User: What surface does this nanobody cover on its target, a ketosteroid isomerase homolog from Actinomycetes?

Target sequence: MTSDEQAVRATITGWVQAMKALDFTAGRQYWDSDFDGLVYQPEEHVLPITDWDALLRYWESDTGHVESMLEWDEIATDVAVLGDAAFGFSRLRTRIKLHGADPTFDGEVRCSFVLRRTPAGWRLVHHHESRLVGVDEALESLAG

Starting nanobody: EVQLVESGGGLVQAGGSLRLSCVASGITLDDDQLAWYRQPPGNERDWVATIWGLIALYADSVKGRFTVSRDNAKNTLYLQMNSLEPEDTATYYCWDFDNKIWGQGTLVTVSS

Co-folded model of the target and the binder:
Amino acid sequence: MTSDEQAVRATITGWVQAMKALDFTAGRQYWDSDFDGLVYQPEEHVLPITDWDALLRYWESDTGHVESMLEWDEIATDVAVLGDAAFGFSRLRTRIKLHGADPTFDGEVRCSFVLRRTPAGWRLVHHHESRLVGVDEALESLAG
Amino acid sequence: EVQLVESGGGLVQAGGSLRLSCVASGITLDDDQLAWYRQPPGNERDWVATIWGLIALYADSVKGRFTVSRDNAKNTLYLQMNSLEPEDTATYYCWDFDNKIWGQGTLVTVSS
Repeated sequence: MTSDEQAVRATITGWVQAMKALDFTAGRQYWDSDFDGLVYQPEEHVLPITDWDALLRYWESDTGHVESMLEWDEIATDVAVLGDAAFGFSRLRTRIKLHGADPTFDGEVRCSFVLRRTPAGWRLVHHHESRLVGVDEALESLAG
Repeated sequence: EVQLVESGGGLVQAGGSLRLSCVASGITLDDDQLAWYRQPPGNERDWVATIWGLIALYADSVKGRFTVSRDNAKNTLYLQMNSLEPEDTATYYCWDFDNKIWGQGTLVTVSS
């Protein structure tokens, strides 16, 4: 593993751990707030967040919706460096306790990351979450 | 004035279906975390279902029979209740976690 691959992996892990802790003061340091092409797609949103101030408000609102992230843990993370860009793909095991609901929200989430090299190090510019759902299961929900 | 108003309650035989509506005014429901609760006669208010964006969670007692959904164009939260049982008899309330407001409730009575 190259030093760039190690740095990219460390950035992704740092962000994942900050999200698990609901610590967005620490978490935002992994992101490039100056990047003009931001995309952040939470699994629960229909459309992505593409504005930095909107993303800060979204993270703040998460602390009001999520009681705790009991699990938000990397099962596997693959990284690749392509010049001054890098991308990552993570499978995360999740167990999320929402305020007011009795059961936890459990399962696997797939995450894509894009990073760019900056003078301060590697920084995230893109994140997409999608929950693992089988095609047959989804089709049955439509028949419902 | 911010309000949530439930409707669609009534008397139904066991095995029947009802659809409850919760219409918001003075706010938009858009991305809010929303829930249905119910209060059986003489008992405390119990959680029924939560919807947060595309995520829906259900109490074990209603899973597979009830479906929560929303229509943001109509600013309305729904609860579809199928295969109703006498134990489902309660006043049903909607709750908005973001705005911290309750509706006034709609009574559902399921006869055996």

Advisor: It covers the target's loop at E43 to V46, the helix end around H65, and the stretch from L98 to F105. Numbering runs sequentially along each chain, not by an antibody scheme. All structures and binding effects here are predictions; none are measured.

User: What happens with D31W, T50N, L57I and Y58L in the binder?

Advisor: L57 rests on the target's L98 and F105. The others only graze the target: D31 at H45 and H65, T50 at A101, and Y58 at P103. The design scores far below the start, which remains the parent that new designs build on. No reliable pose emerges, so no single change can be blamed.

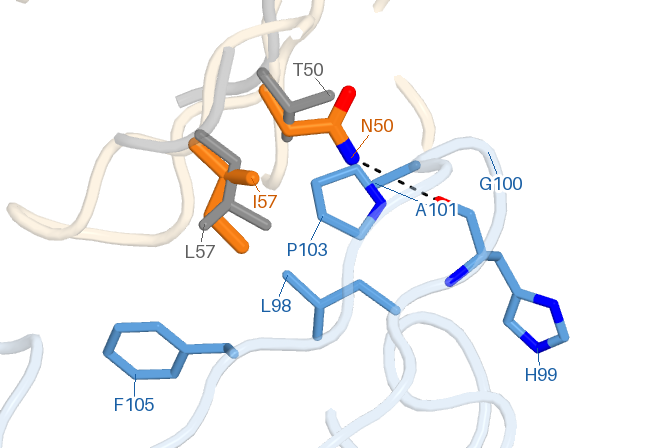
L57I and T50N near the target's L98, A101 and F105, with old side chains gray, new ones orange and target residues blue. The close-ups each come from a single predicted structure, whose polar contacts are dashed; the discussion ignores those that don't recur across predictions.

User: And D31L with L54Y?

Advisor: D31 makes only those light contacts, while L54 lies against the target's E44 and V46 and shares a backbone hydrogen bond with E44. The pair is expected to reduce affinity greatly. The binder's placement is uncertain, leaving the cause unexplained.

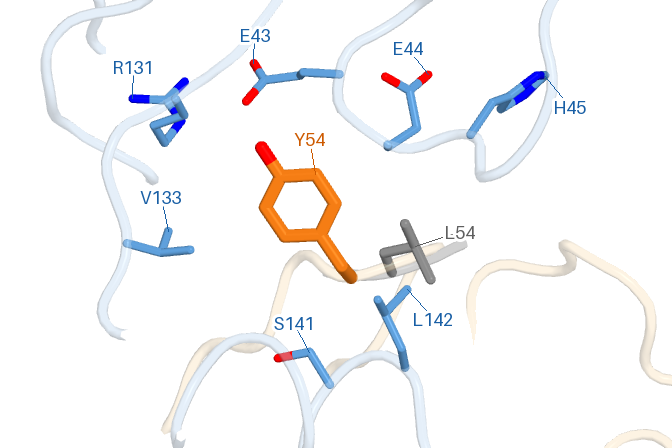
L54Y near the target's E43, E44, H45 and R131.

User: What about D31L, G53S, L57A and D98Y?

Advisor: Besides D31 and L57, this replaces G53, which skims the target's E44, and D98, which packs and hydrogen-bonds with the target's H65. It is far inferior by the score and has no dependable pose. Losing both a nonpolar contact and a hydrogen-bonding carboxylate could plausibly contribute.

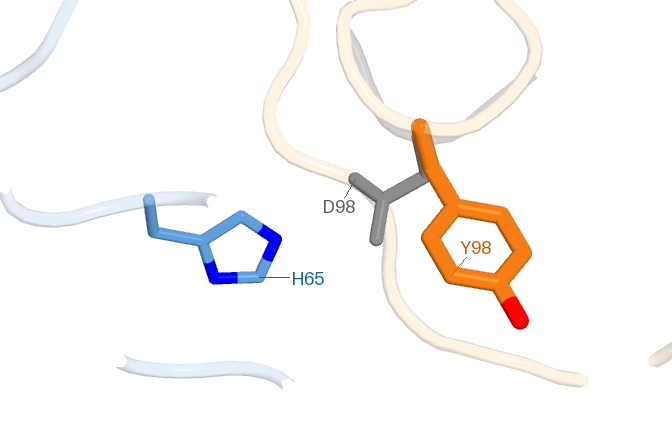
D98Y beside the target's H65, with the variant laid onto the parent's pose.

User: How does Y58F fare alone?

Advisor: Y58, in CDR2, only brushes the target's P103. The design scores level with the parent and is not kept. Phenylalanine brushes P103 too, suggesting that the hydroxyl contributes little.

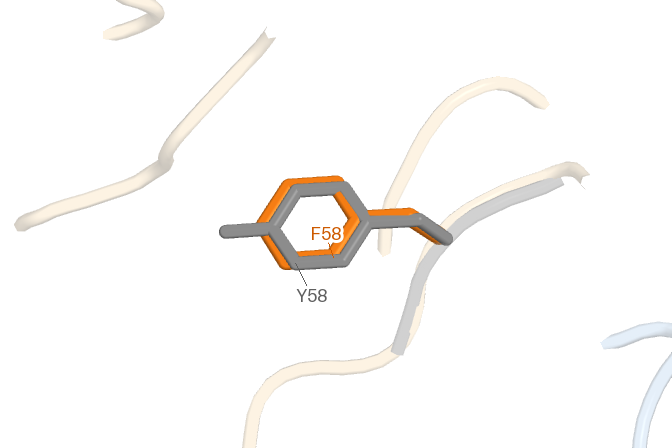
Y58F, with no target residue close enough to draw.

User: Suppose L54Y is paired with F97H?

Advisor: L54 sits on the target's E44 and V46, and F97, in CDR3, leans on the target's H99 and G100. This design scores above the parent and replaces it. Y54 hydrogen-bonds to the target's E43 and R131 and touches F105. H97 meets the target's H65 and bonds to the backbone of G64, though the binder's Y37 loses its bond to G100. Both new rings offer polar groups that the old side chains lacked, which may help, but the credit cannot be divided.

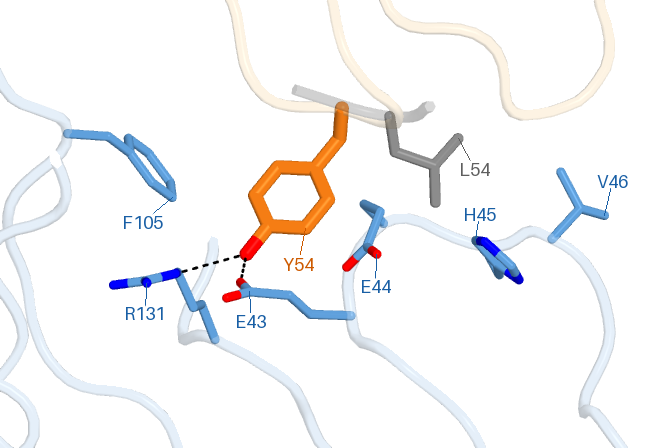
L54Y among the target's E43, E44, V46, F105 and R131.

User: What do G53A and Y54P do to that parent?

Advisor: G53 is in slight contact with the target's E44, and Y54 engages E43, F105 and R131. A large reduction in affinity is expected. A53 grazes the target's E43 and E44, and P54 packs against both, but the tyrosine's hydrogen bonds are gone. Both changes also restrict the backbone, which may distort this CDR2 turn.

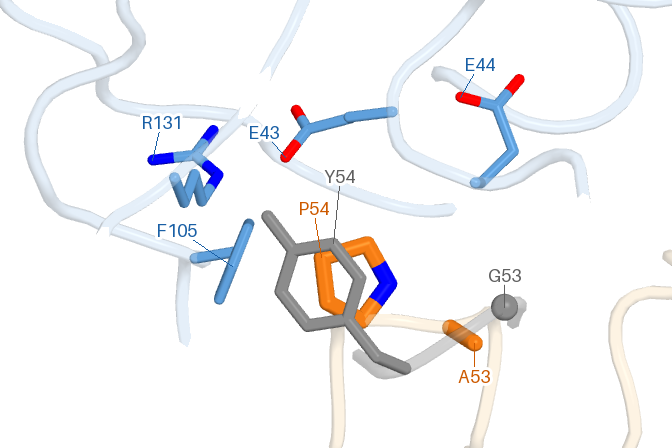
Y54P and G53A near the target's E43, E44, F105 and R131.

User: How about T28S, D31L, Q33L and H97Y?

Advisor: T28 has no lasting target contact. D31 touches the target's H45, Q33 touches H65, and H97 contacts H65 and the G64 backbone. The design is superior by the score, and all four changes carry forward.

S28 still has no steady partner, L31 stays on the target's H45, L33 spans H65 and H99, and Y97 packs and bonds with H99. Elsewhere, the binder's W47 bonds to the target's G100 backbone, T50 meets A101, and W52 gains I96 but leaves H65, while Y54 lets go of E43. Leucines may suit the histidine rings better than polar side chains do, though no change is isolated here.

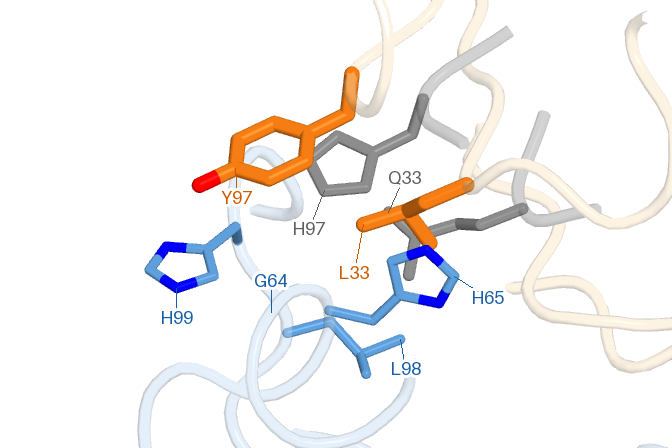
H97Y and Q33L near the target's G64, H65, L98 and H99.

User: What follows from D32L?

Advisor: D32, in CDR1, scarcely reaches the target's H65. The design scores below the parent. Leucine is just as marginal there, while the binder's W52 trades the target's I96 for H65. The contacts do not clearly explain the loss; perhaps aspartate supports the loop's shape.

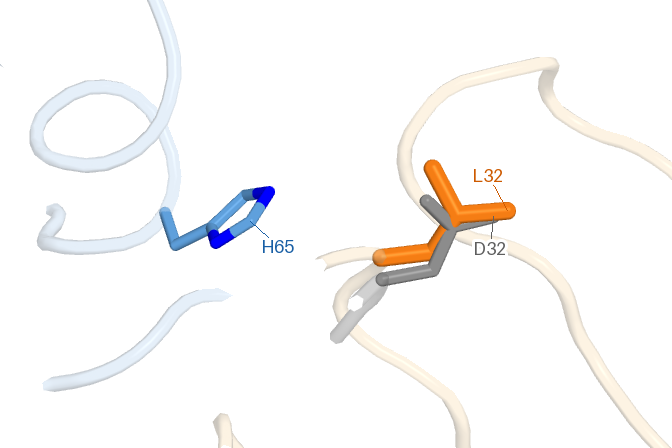
D32L beside the target's H65.

User: And T50V together with I55F?

Advisor: T50 sits against the target's A101, and I55 against E43, E44 and F105. By the score, the result is much inferior. Both replacements keep those partners and the binder's L57 gains the target's P103, but Y54 loses the backbone bond it has with E44 in this parent. The larger ring at 55 may displace the turn, although the missing threonine hydroxyl could also matter.

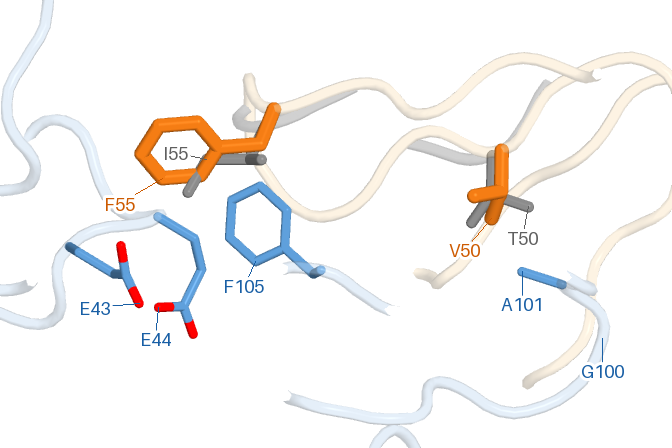
I55F and T50V near the target's E43, E44, A101 and F105.

User: What if L33Q restores the starting residue?

Advisor: L33 packs against the target's H65 and H99. Reverting it is expected to reduce affinity sharply. Glutamine keeps H65 and even bonds to the H99 backbone, while the binder's W47 loses its bond to G100 and T50 slips off A101. This single change supports leucine's part in the earlier gain, probably because a polar amide is costlier to bury here than its hydrogen bond repays.

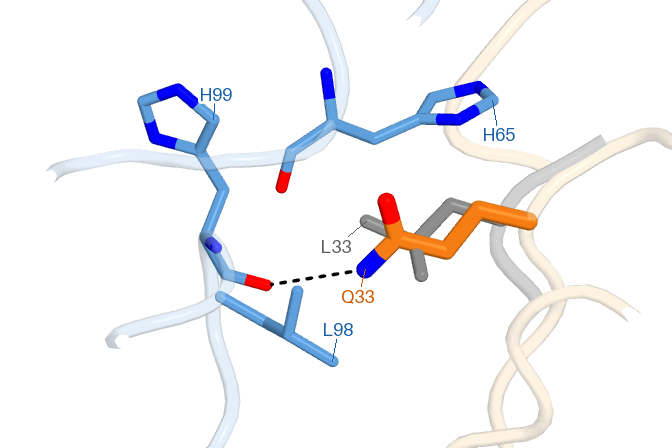
L33Q near the target's H65, L98 and H99.

User: What does G53A do by itself?

Advisor: G53 makes only glancing contact with the target's E44. The design scores well below the parent, a large drop. Alanine presses on E44, and the binder's W52 bonds to H65 but leaves I96. The binder's L31 and L33 lose H45 and H99, respectively. The turn probably needs glycine's small size or backbone freedom, which would fit the other losses involving this position.

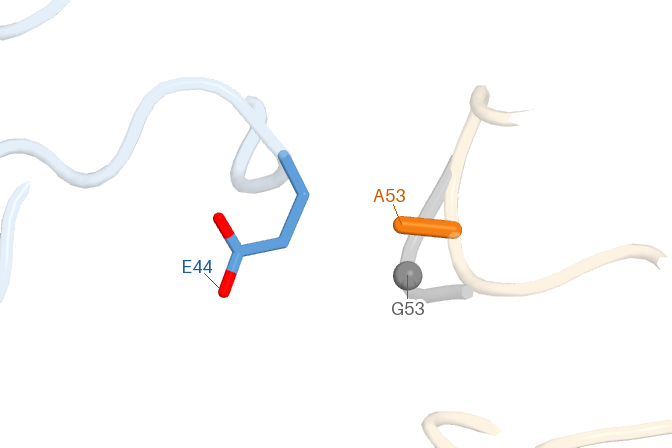
G53A beside the target's E44.

User: How do Y54S and D98N compare?

Advisor: Y54 packs on the target's V46 and pairs with the E44 backbone, and D98 bonds to the target's H65. The design is greatly inferior by the score, with no trustworthy pose. Serine removes bulk and asparagine removes a negative charge, so either could be responsible.

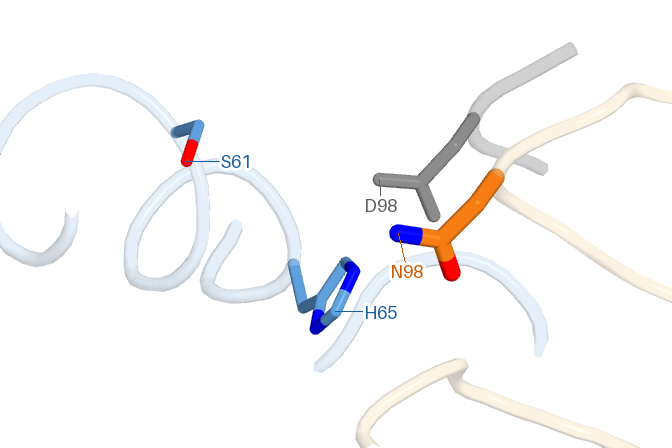
D98N near the target's S61 and H65.

User: Take L31F, D32F, L57F and Y58A. What then?

Advisor: L31 lies on the target's H45 and L57 on L98 and F105, while D32 and Y58 just graze H65 and P103. Affinity is expected to fall substantially. F31 and A58 have no steady contacts, F32 remains peripheral, and F57 keeps leucine's partners. The added rings find nothing new to touch, and the lost H45 contact may add to the cost.

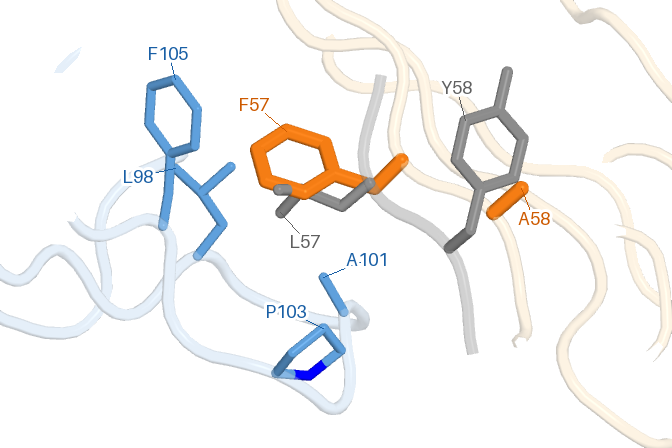
L57F and Y58A near the target's L98, P103 and F105.

User: What about L33H, W52Y, G53Y and I55Y?

Advisor: L33 contacts the target's H65 and H99, and G53 skims E44. W52 reaches across the target's E44, I96, L98 and F105, with I55 alongside on E43, E44 and F105. This scores far below the parent and cannot be placed with confidence. Replacing the glycine might be enough, so little is learned about the other changes individually.

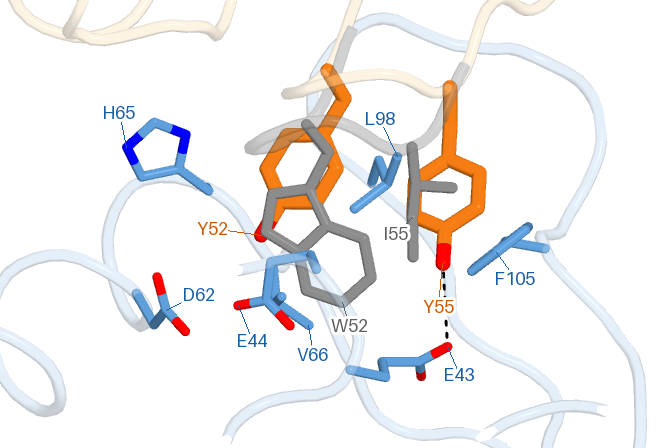
W52Y and I55Y near the target's E43, E44, H65, L98 and F105.

User: How does the reversion Y54L turn out?

Advisor: Y54 contacts the target's V46 and the E44 backbone. Expected affinity is about unchanged, and tyrosine stays. Leucine keeps the backbone bond and packs on the target's E44, H45 and V46, with some reshuffling of other contacts. In this parent, either bulky side chain seems adequate, hinting that F97H mattered more in their joint gain.

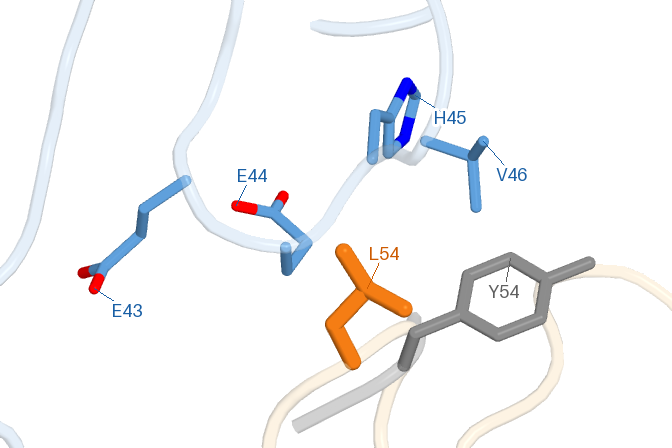
Y54L near the target's E43, E44, H45 and V46.

User: And the reversion Y97H?

Advisor: Y97 packs and hydrogen-bonds with the target's H99. The change is expected to enhance affinity, and this design becomes the parent. Histidine still touches H99 and regains the bond to the target's G64 backbone. The gain comes although the binder's L33, W47 and T50 lose packing on H99, the G100 bond and packing on A101, respectively. The smaller polar ring probably fits this spot better, and H97Y appears to have been carried along earlier by its companions.

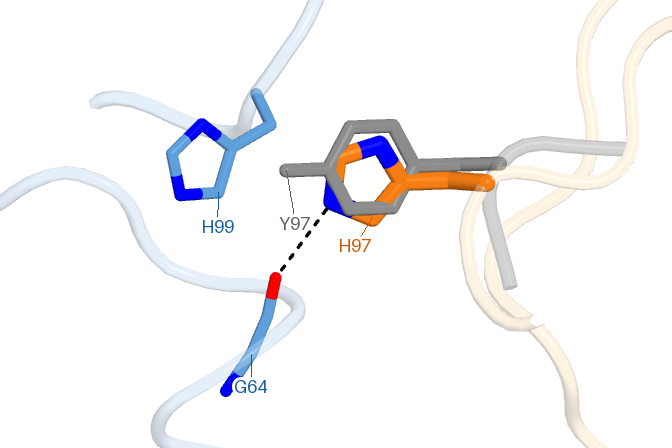
Y97H near the target's G64 and H99.

User: What is the effect of T50W?

Advisor: T50 now only brushes the target's A101. The design is inferior by the score, by a wide margin, and yields no convincing pose. Tryptophan may be too large for the space, so a light contact need not mean spare room.

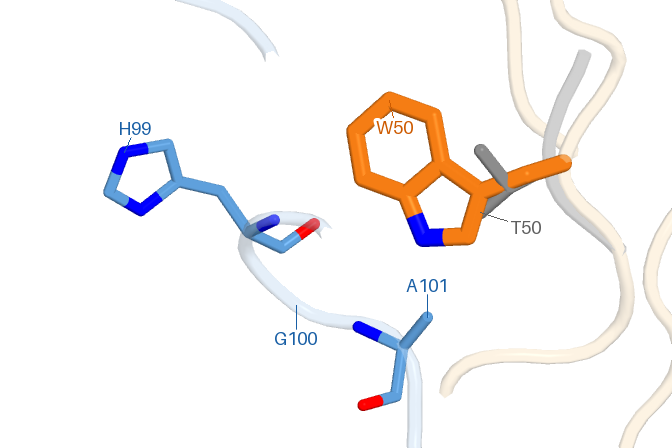
T50W near the target's H99, G100 and A101.

User: And L33S, G53K, Y54K and L57F?

Advisor: L33 rests on the target's H65, G53 grazes E44, Y54 holds V46 and the E44 backbone, and L57 covers L98 and F105. The design scores far below the parent, and its pose is unresolved. Lysines might seem suited to the target's acidic E43 and E44, but any attraction is probably outweighed by losing the glycine and nonpolar packing.

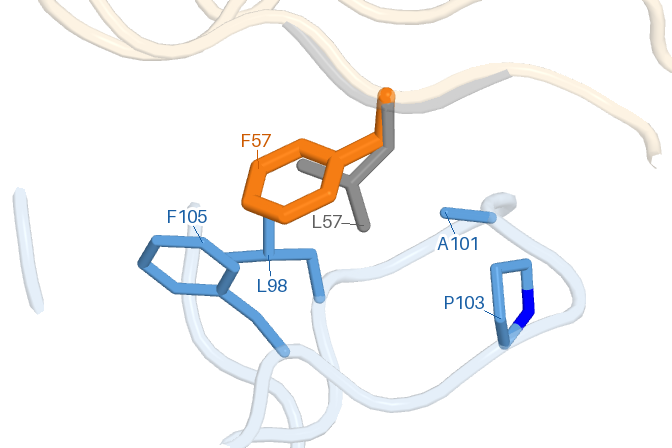
L57F near the target's L98, P103 and F105, with the variant laid onto the parent's pose.

User: Which design is best overall, and what does this target want?

Advisor: The best comes from Y97H and differs from the start by T28S, D31L, Q33L, L54Y and F97H. It scores far above the start, with a confidently predicted interface.

Final sequence: EVQLVESGGGLVQAGGSLRLSCVASGISLDLDLLAWYRQPPGNERDWVATIWGYIALYADSVKGRFTVSRDNAKNTLYLQMNSLEPEDTATYYCWDHDNKIWGQGTLVTVSS

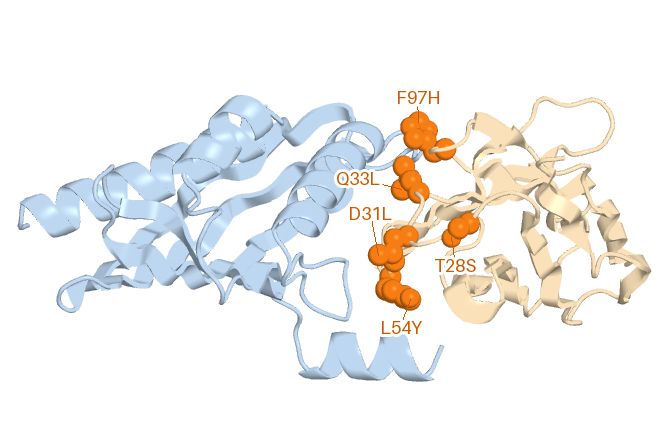
The whole final complex, with the target pale blue, the binder pale orange and side chains that differ from the start as orange spheres.

The predictions favor nonpolar cover for the target's I96, L98 and F105. The binder's W52 reaches all three, helped by I55 and L57, while framework W47 covers the target's A101 to P103. These roles rest mainly on contacts, since none of those binder residues is changed alone.

Around the target's H65, the predictions favor leucine at binder position 33 and histidine at 97, bonded to the G64 backbone. Both preferences are backed by single changes. The binder's D98 bond to H65 and L31 contact with H45 also feature, with less direct support. At the target's E44, they favor glycine at binder position 53, followed by tyrosine or leucine at 54 with its backbone bond intact.

They disfavor adding a side chain at binder position 53, glutamine at 33, leucine at 32 and tryptophan at 50. Larger rings at 55 and 57 appear only in losing combinations, so they warrant caution too.